# Antibody variants against a Phreatobacter phosphopantetheine-binding protein

The target was a phosphopantetheine-binding protein from Phreatobacter. Its site was mostly helical, with a connecting loop, and mixed hydrophobic and acidic side chains. All structures and binding effects here were predicted by computation, and none was measured.

Target sequence: MTDTASAFGDDQLTRDLVEVIAKEGMVDLNGVGPDTTLESLNIASVDYMMILAAIEEKFQVYVPMDESLAQVKDVGGLIAVLKEHIQKAQQA

Starting antibody Fv: VH: EVQLVQSGAEVKKPGSSVKVSCKASGYTFTKGSMHWVRQAPGQGLEWIGEIDPEDGETNYNQKFKDRATLTVDKSTSTAYMELSSLRSEDTAVYYCARVLGFGDFKVPFDIWGQGTLVTVSS VL: DIQMTQSPSSVSASVGDRVTITCKASQGIDNHLAWYQQKPGKSPKLLIVAANRLQSGVPSRFSDSGSGTDFTLTISSLQPEDFATYFCQQYESTPWTFGGGTKVEIK

Co-folded model of the target and the binder:
Amino acid sequence: MTDTASAFGDDQLTRDLVEVIAKEGMVDLNGVGPDTTLESLNIASVDYMMILAAIEEKFQVYVPMDESLAQVKDVGGLIAVLKEHIQKAQQA
Amino acid sequence: EVQLVQSGAEVKKPGSSVKVSCKASGYTFTKGSMHWVRQAPGQGLEWIGEIDPEDGETNYNQKFKDRATLTVDKSTSTAYMELSSLRSEDTAVYYCARVLGFGDFKVPFDIWGQGTLVTVSS
Amino acid sequence: DIQMTQSPSSVSASVGDRVTITCKASQGIDNHLAWYQQKPGKSPKLLIVAANRLQSGVPSRFSDSGSGTDFTLTISSLQPEDFATYFCQQYESTPWTFGGGTKVEIK
Repeated sequence: MTDTASAFGDDQLTRDLVEVIAKEGMVDLNGVGPDTTLESLNIASVDYMMILAAIEEKFQVYVPMDESLAQVKDVGGLIAVLKEHIQKAQQA
Repeated sequence: EVQLVQSGAEVKKPGSSVKVSCKASGYTFTKGSMHWVRQAPGQGLEWIGEIDPEDGETNYNQKFKDRATLTVDKSTSTAYMELSSLRSEDTAVYYCARVLGFGDFKVPFDIWGQGTLVTVSS
Repeated sequence: DIQMTQSPSSVSASVGDRVTITCKASQGIDNHLAWYQQKPGKSPKLLIVAANRLQSGVPSRFSDSGSGTDFTLTISSLQPEDFATYFCQQYESTPWTFGGGTKVEIK
């Protein structure tokens, strides 16, 4: 399971994001890849908001609830959106 | 870019009907519900109803239930609002607007069409 | 139907002022309240949805507070582009309903 971050890319930000998703989503990431759907992981709307809140706190960023987030269906997509916001905030 | 583009202004006589179109682009049309809201000149906003573009299921404000018809055409990513038996008090700007869902969490009216002025004059 | 009562109906303010707009629901709506900005001849623009979540591109000078029935929109330091009409809206139950609006005008 801990190797799931390696399937997404082996950078520290990806590992941190996968860890937060697992913790706040209360999911076991064994066998999870970028194409694994959030629905198949039973991440409900409450867990989804908790994941965003944890990310916003950890990385001191704000992630808008907009089109780019609404279209996310899988773990890889969620990580990509979150990385984009974190990287933009760090470029200030 | 996400856009909702509505049909042009209409001038109608009392008792007639109007059908306003709302073409969506820049997003997957079935990934959000479509709502219709109107605003009479110098007045507030009034919710007409909603349609789920996936299955066409509607929910109307009871005030409009027997006169309004909401439909979608998935092949053209276009929503329609038809209002029949028009009266002068139906003169308003009519908007389509999208609602995004994140499970039970909603983002109401995150994108609006430009509005369609419907003038009903006797 | 849930009635939304918004006050004041208008406010005259200068650039840099703190502006506070209130919205009261006739029954509990949890945090299911949104705020919109509308400029003359334009569609409304969503500013904030429940739990003080700003929409993309909305400046941080906009914030909201409240839950249940009493809600407040605050503009911490009014800018020239903020002169507009503001609406609150509940989305707890259908029909969804709007406040009557607050016009923020140049003093």

Binder residues are marked HC (heavy chain) or LC (light chain) and numbered sequentially along each chain. Each step was made on, and compared with, the current lead: the best design up to that point.

## HC CDR1 and CDR3

Step 1 combined HC K31R, at a position without steady target contact, with HC R98P, which removed a salt bridge to target E67. The variant ranked worse. It could not be placed reliably on the target; the lost charge pair was a possible cause, though neither mutation was isolated.

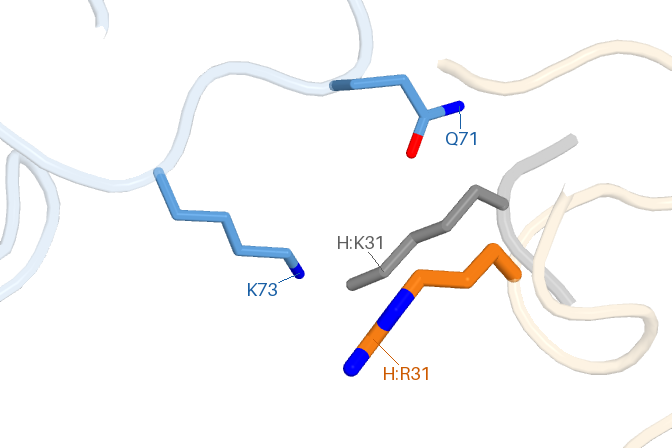
HC K31R laid onto the earlier pose near target Q71 and K73, with the old side chain gray, the new one orange and target residues blue. Here and below, any dashes link polar atoms that lie close in one sampled model; only those that persist from model to model count as bonds in the text.

In step 2, HC R98N alone replaced the arginine paired with target E67. Predicted binding was far weaker, and the binding mode became uncertain. Asparagine, short and neutral, probably could not stand in for the salt bridge.

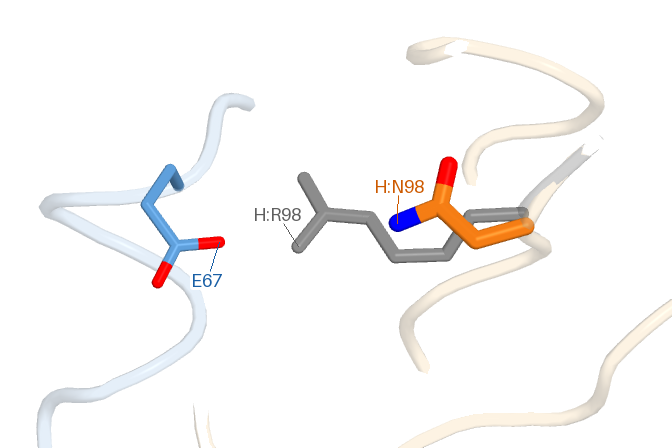
HC R98N laid onto the earlier pose beside target E67.

Step 3, HC D104H, changed an aspartate that grazed target S45. It underperformed in silico. No dependable pose emerged, and that faint original contact did not explain the loss.

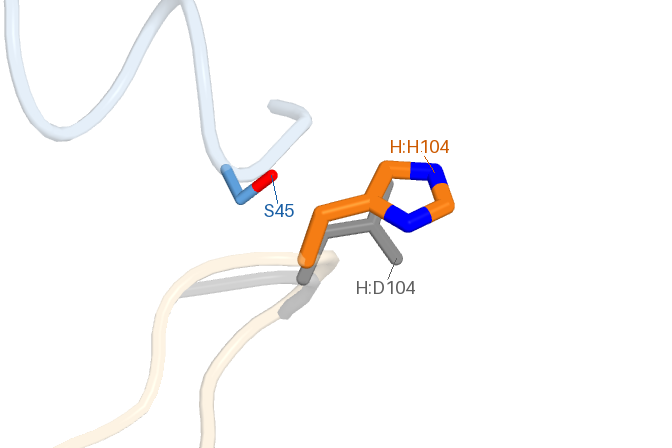
HC D104H laid onto the earlier pose beside target S45.

Step 4 paired HC F102P with LC Y91D. The phenylalanine had rested against target Y48, M65, L69 and A70, while the tyrosine had no consistent contact. The design ranked far better and became the current lead.

HC P102 only brushed target A70, and LC D91 made no steady contact, but the pose shifted. HC L100 gained target E67, and HC D104 and F105 reached target Y48; HC V2 left target E67, and LC S56 left target P64. Proline may have reshaped the loop and let HC F105 settle onto the hydrophobic patch, although the two mutations' contributions could not be separated.

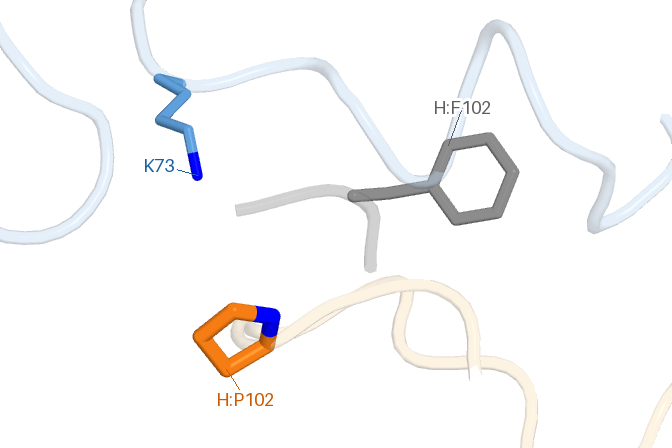
HC F102P near target K73, with the old binder laid onto the new pose.

## The hydrophobic patch and LC CDR2

Step 5 introduced HC P102N and LC R53Y. The proline had skimmed target A70. The arginine had lain against target M49, L52, Y62 and M65, with a salt bridge to target E56 and a hydrogen bond to the target V63 backbone. The modelled interface deteriorated sharply, leaving no trustworthy pose. Losing the arginine's charge, the proline's rigidity or both could have been responsible.

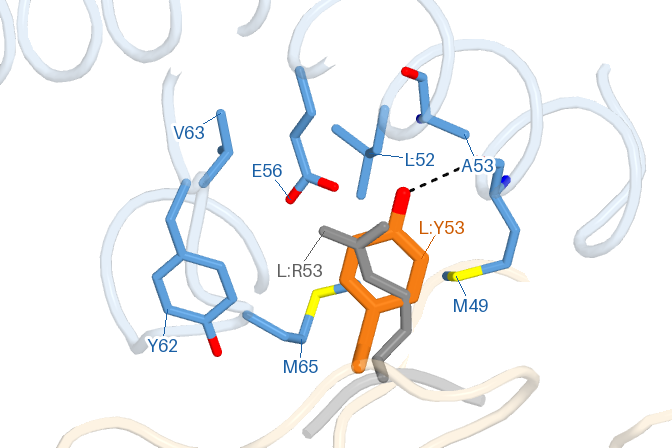
LC R53Y among target M49, E56, Y62, V63 and M65.

In step 6, HC K31N altered a residue with a backbone hydrogen bond to target Q71, and HC F105L replaced the ring seated among target Y48, M49, L52, M65, L69 and L78. This pair ranked far worse and had no clear placement. Leucine was perhaps too small for so broad a patch.

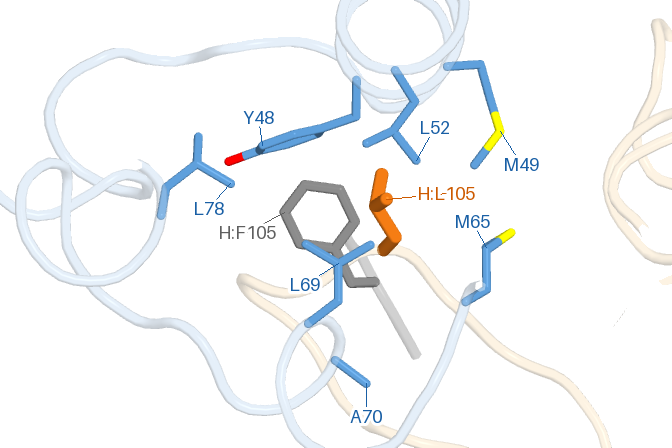
HC F105L among target Y48, M49, L52, M65, L69 and L78.

Step 7 joined HC F105L, on that same patch, to HC D104I, where aspartate had leaned on target Y48. Predicted binding was weaker. HC I104 touched target A44, S45 and Y48, but HC L105 kept only target Y48, M65 and L69. The reduced coverage probably outweighed any benefit from isoleucine.

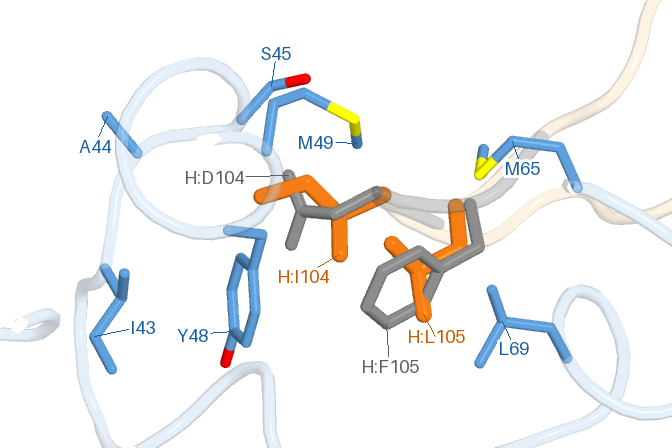
HC F105L and D104I with target A44, S45, Y48, M65 and L69.

Step 8 made HC F105M on the patch and LC A50V at an alanine touching target M49. The variant underperformed heavily in silico, and its pose was unresolved. Flexible methionine may have been a poor substitute for a flat ring, or valine may have crowded target M49.

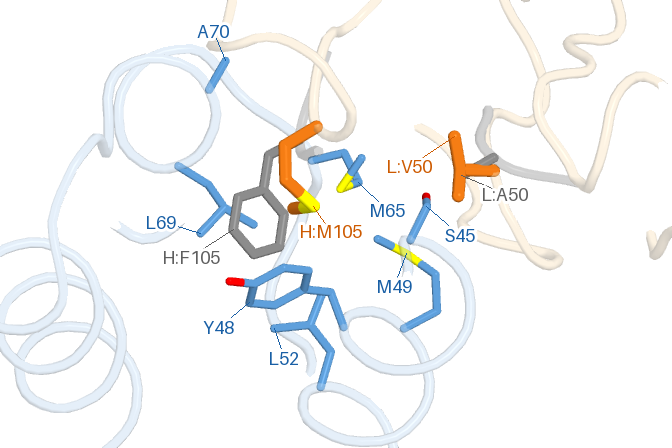
HC F105M and LC A50V laid onto the earlier pose near target Y48, M49 and M65.

## HC CDR3 and the surrounding rim

Step 9 combined HC Y27R and LC Q55L, whose original residues lightly touched target E67 and M65, respectively. It ranked far worse. No reliable complex was obtained, and such marginal contacts did not account for the drop.

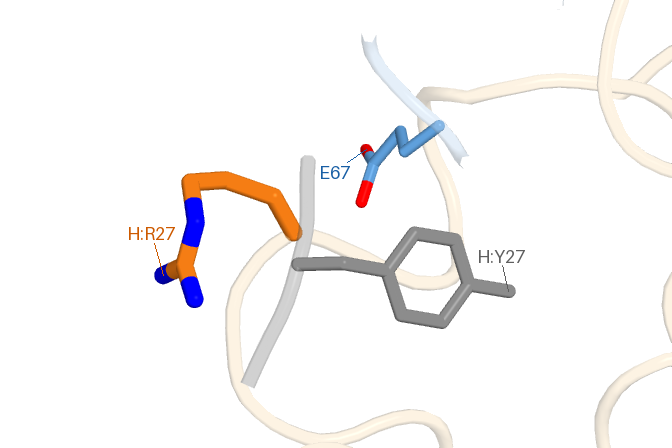
HC Y27R laid onto the earlier pose beside target E67.

Step 10, HC F109L, changed a residue with no persistent target contact. Predicted binding was much weaker. Leucine made no steady contact either, but HC L100 lost its hold on target A70, suggesting that the phenylalanine had supported the loop from behind.

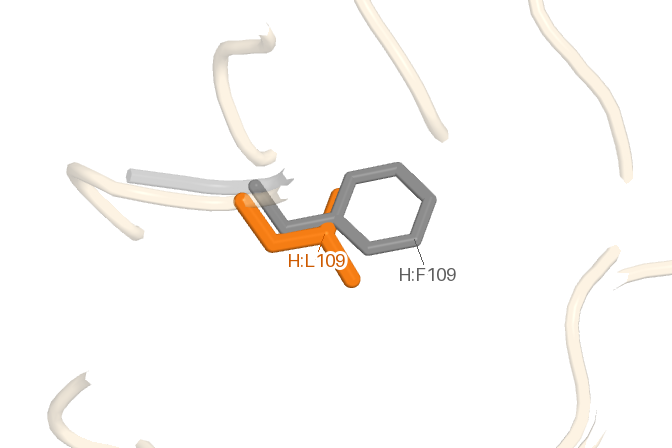
HC F109L, with no target residue close enough to be drawn.

In step 11, HC L100F enlarged a residue lying against target E67 and A70, while HC F105V shrank the one covering the hydrophobic patch. The modelled interface deteriorated greatly, with no convincing pose. Valine may have left a gap, and the new ring may have fitted poorly.

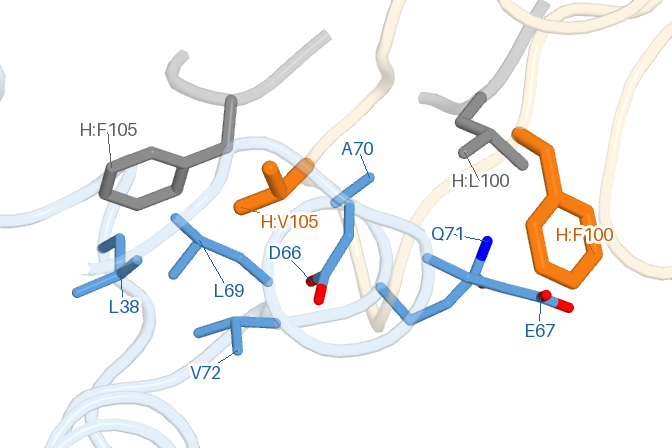
HC F105V and L100F laid onto the earlier pose near target E67, L69 and A70.

Step 12 tested HC F105L by itself, removing the ring from the patch. It ranked far worse. Leucine retained only target Y48 and L69, so hydrophobicity alone appeared insufficient without phenylalanine's breadth.

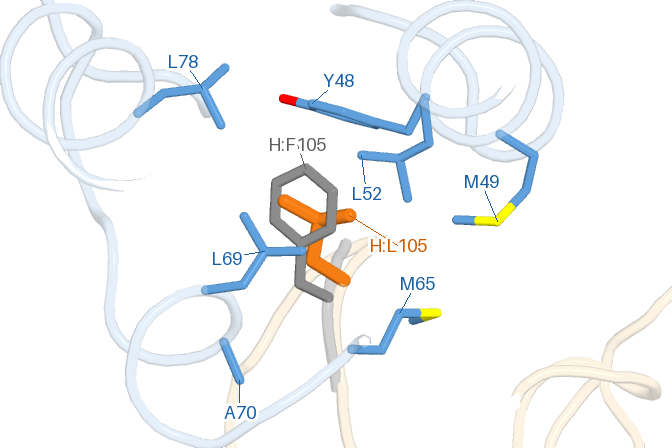
HC F105L with target Y48, M49, L52, M65, L69 and L78.

Step 13 brought together HC Y27S and HC G101R, at residues that had grazed target E67 and A70, respectively. Predicted binding was far weaker, and the placement was uncertain. Losing the tyrosine's bulk or the glycine's backbone freedom might have distorted the loops.

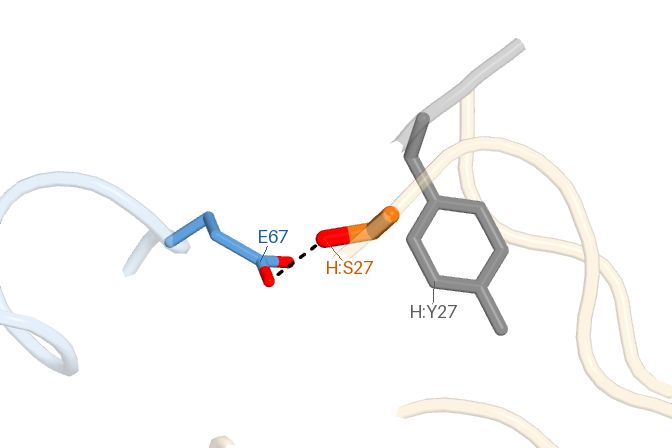
HC Y27S beside target E67.

Step 14 applied HC D104I alone to the aspartate against target Y48. It outperformed the current lead in silico and took its place. Isoleucine kept target Y48 and added target L38, nonpolar surfaces that likely suited it better than aspartate or the polar histidine tried on the starting design. This could also explain why step 7 fell less than step 12.

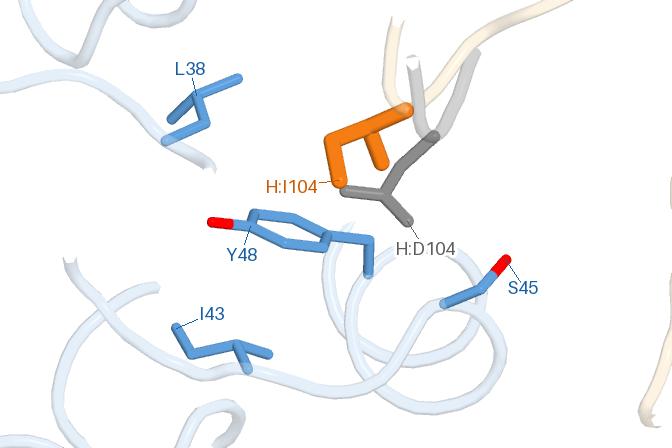
HC D104I with target L38, I43, S45 and Y48.

## The polar edge at target E67 and Q71

Step 15, HC K31E, reversed the charge of a residue that lay against target Q71 and made a backbone hydrogen bond to it. The ranking was essentially unchanged, so lysine stayed. Glutamate also touched and hydrogen-bonded to target Q71, suggesting that charge mattered little here.

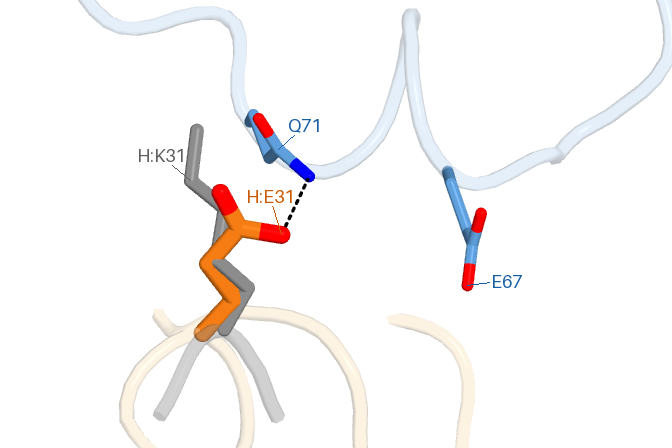
HC K31E near target E67 and Q71.

Step 16, HC R98A, removed the side chain bridging to target E67. The variant ranked far worse and could not be positioned with confidence. As with asparagine and proline, the missing positive charge offered a plausible explanation.

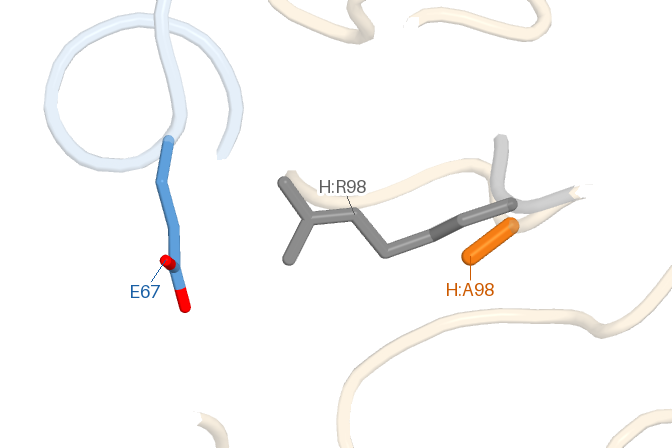
HC R98A laid onto the earlier pose beside target E67.

## LC CDR1 and the helix at target S45

Step 17 coupled HC F105L on the hydrophobic patch with LC H32E, where histidine had just reached target S45. The modelled interface deteriorated severely. LC E32 formed a hydrogen bond to target S45, but HC L105 again held only target Y48 and L69. The new bond apparently could not offset the lost packing.

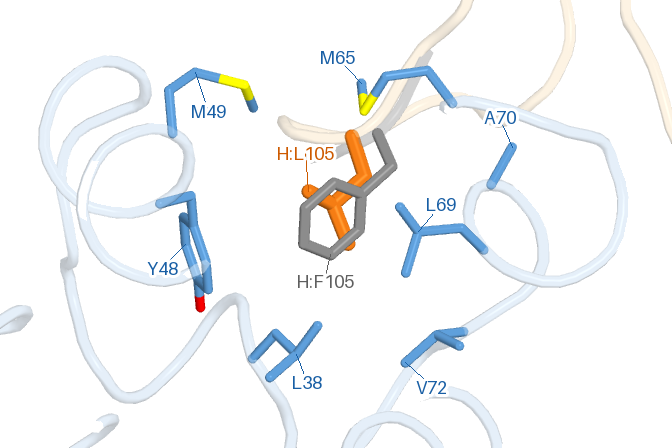
HC F105L with target Y48, M49, M65 and L69.

Step 18 combined HC V99A, at a position lacking steady contact, with LC N31I, where asparagine had touched target S45 and V46 and hydrogen-bonded to the serine. Predicted binding was stronger, and both mutations were kept.

LC I31 gave up the hydrogen bond but spanned target S45, V46 and M49. HC A99 still had no steady contact, while HC L100 gained target D66 and LC A51 gained target M49. Added nonpolar packing or a small loop adjustment may have helped; neither mutation was tested alone.

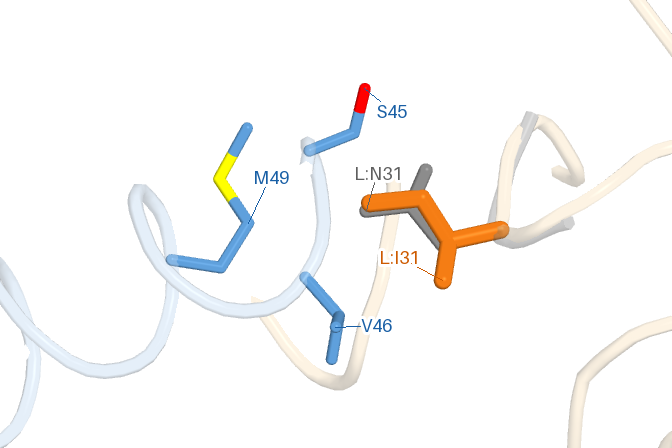
LC N31I with target S45, V46 and M49.

## The whole interface

The step 18 design was the best overall and ranked far better than the start. It carried HC V99A, F102P and D104I, together with LC N31I and Y91D.

Final sequence: VH: EVQLVQSGAEVKKPGSSVKVSCKASGYTFTKGSMHWVRQAPGQGLEWIGEIDPEDGETNYNQKFKDRATLTVDKSTSTAYMELSSLRSEDTAVYYCARALGPGIFKVPFDIWGQGTLVTVSS VL: DIQMTQSPSSVSASVGDRVTITCKASQGIDIHLAWYQQKPGKSPKLLIVAANRLQSGVPSRFSDSGSGTDFTLTISSLQPEDFATYFCQQDESTPWTFGGGTKVEIK

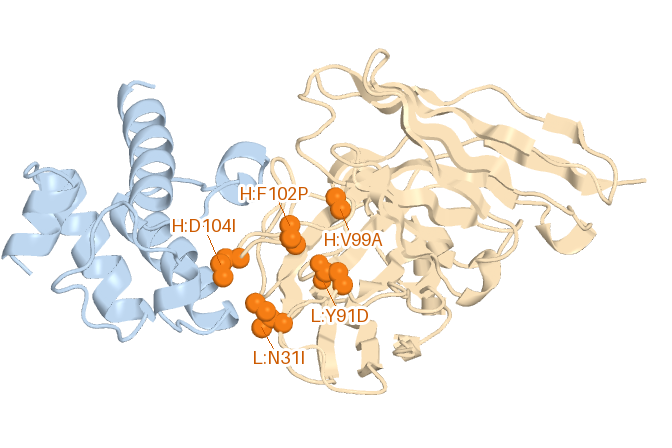
The whole final complex, with the target pale blue, the binder pale orange and side chains that differ from the start as orange spheres.

The predictions favored a broad aromatic ring at HC F105, covering target Y48, M49, L52, M65, L69 and L78. Aliphatic side chains surrounded it: HC I104 on target L38 and Y48, HC L100 on target D66, E67 and A70, LC I31 on target V46 and M49, and HC V107 and LC V49 on target M65. Arginines met the flanking acids, HC R98 with target E67 and LC R53 with target E56, although the latter was only mutated as part of a pair.

Loop shape also seemed to matter, so the predictions favored keeping HC F109 and the pairing of HC P102 with LC D91 despite their scant contact. HC position 31 tolerated either charge. The changes to avoid, as modelled, were neutralizing either arginine and replacing HC F105 or F109 with a smaller, nonaromatic side chain.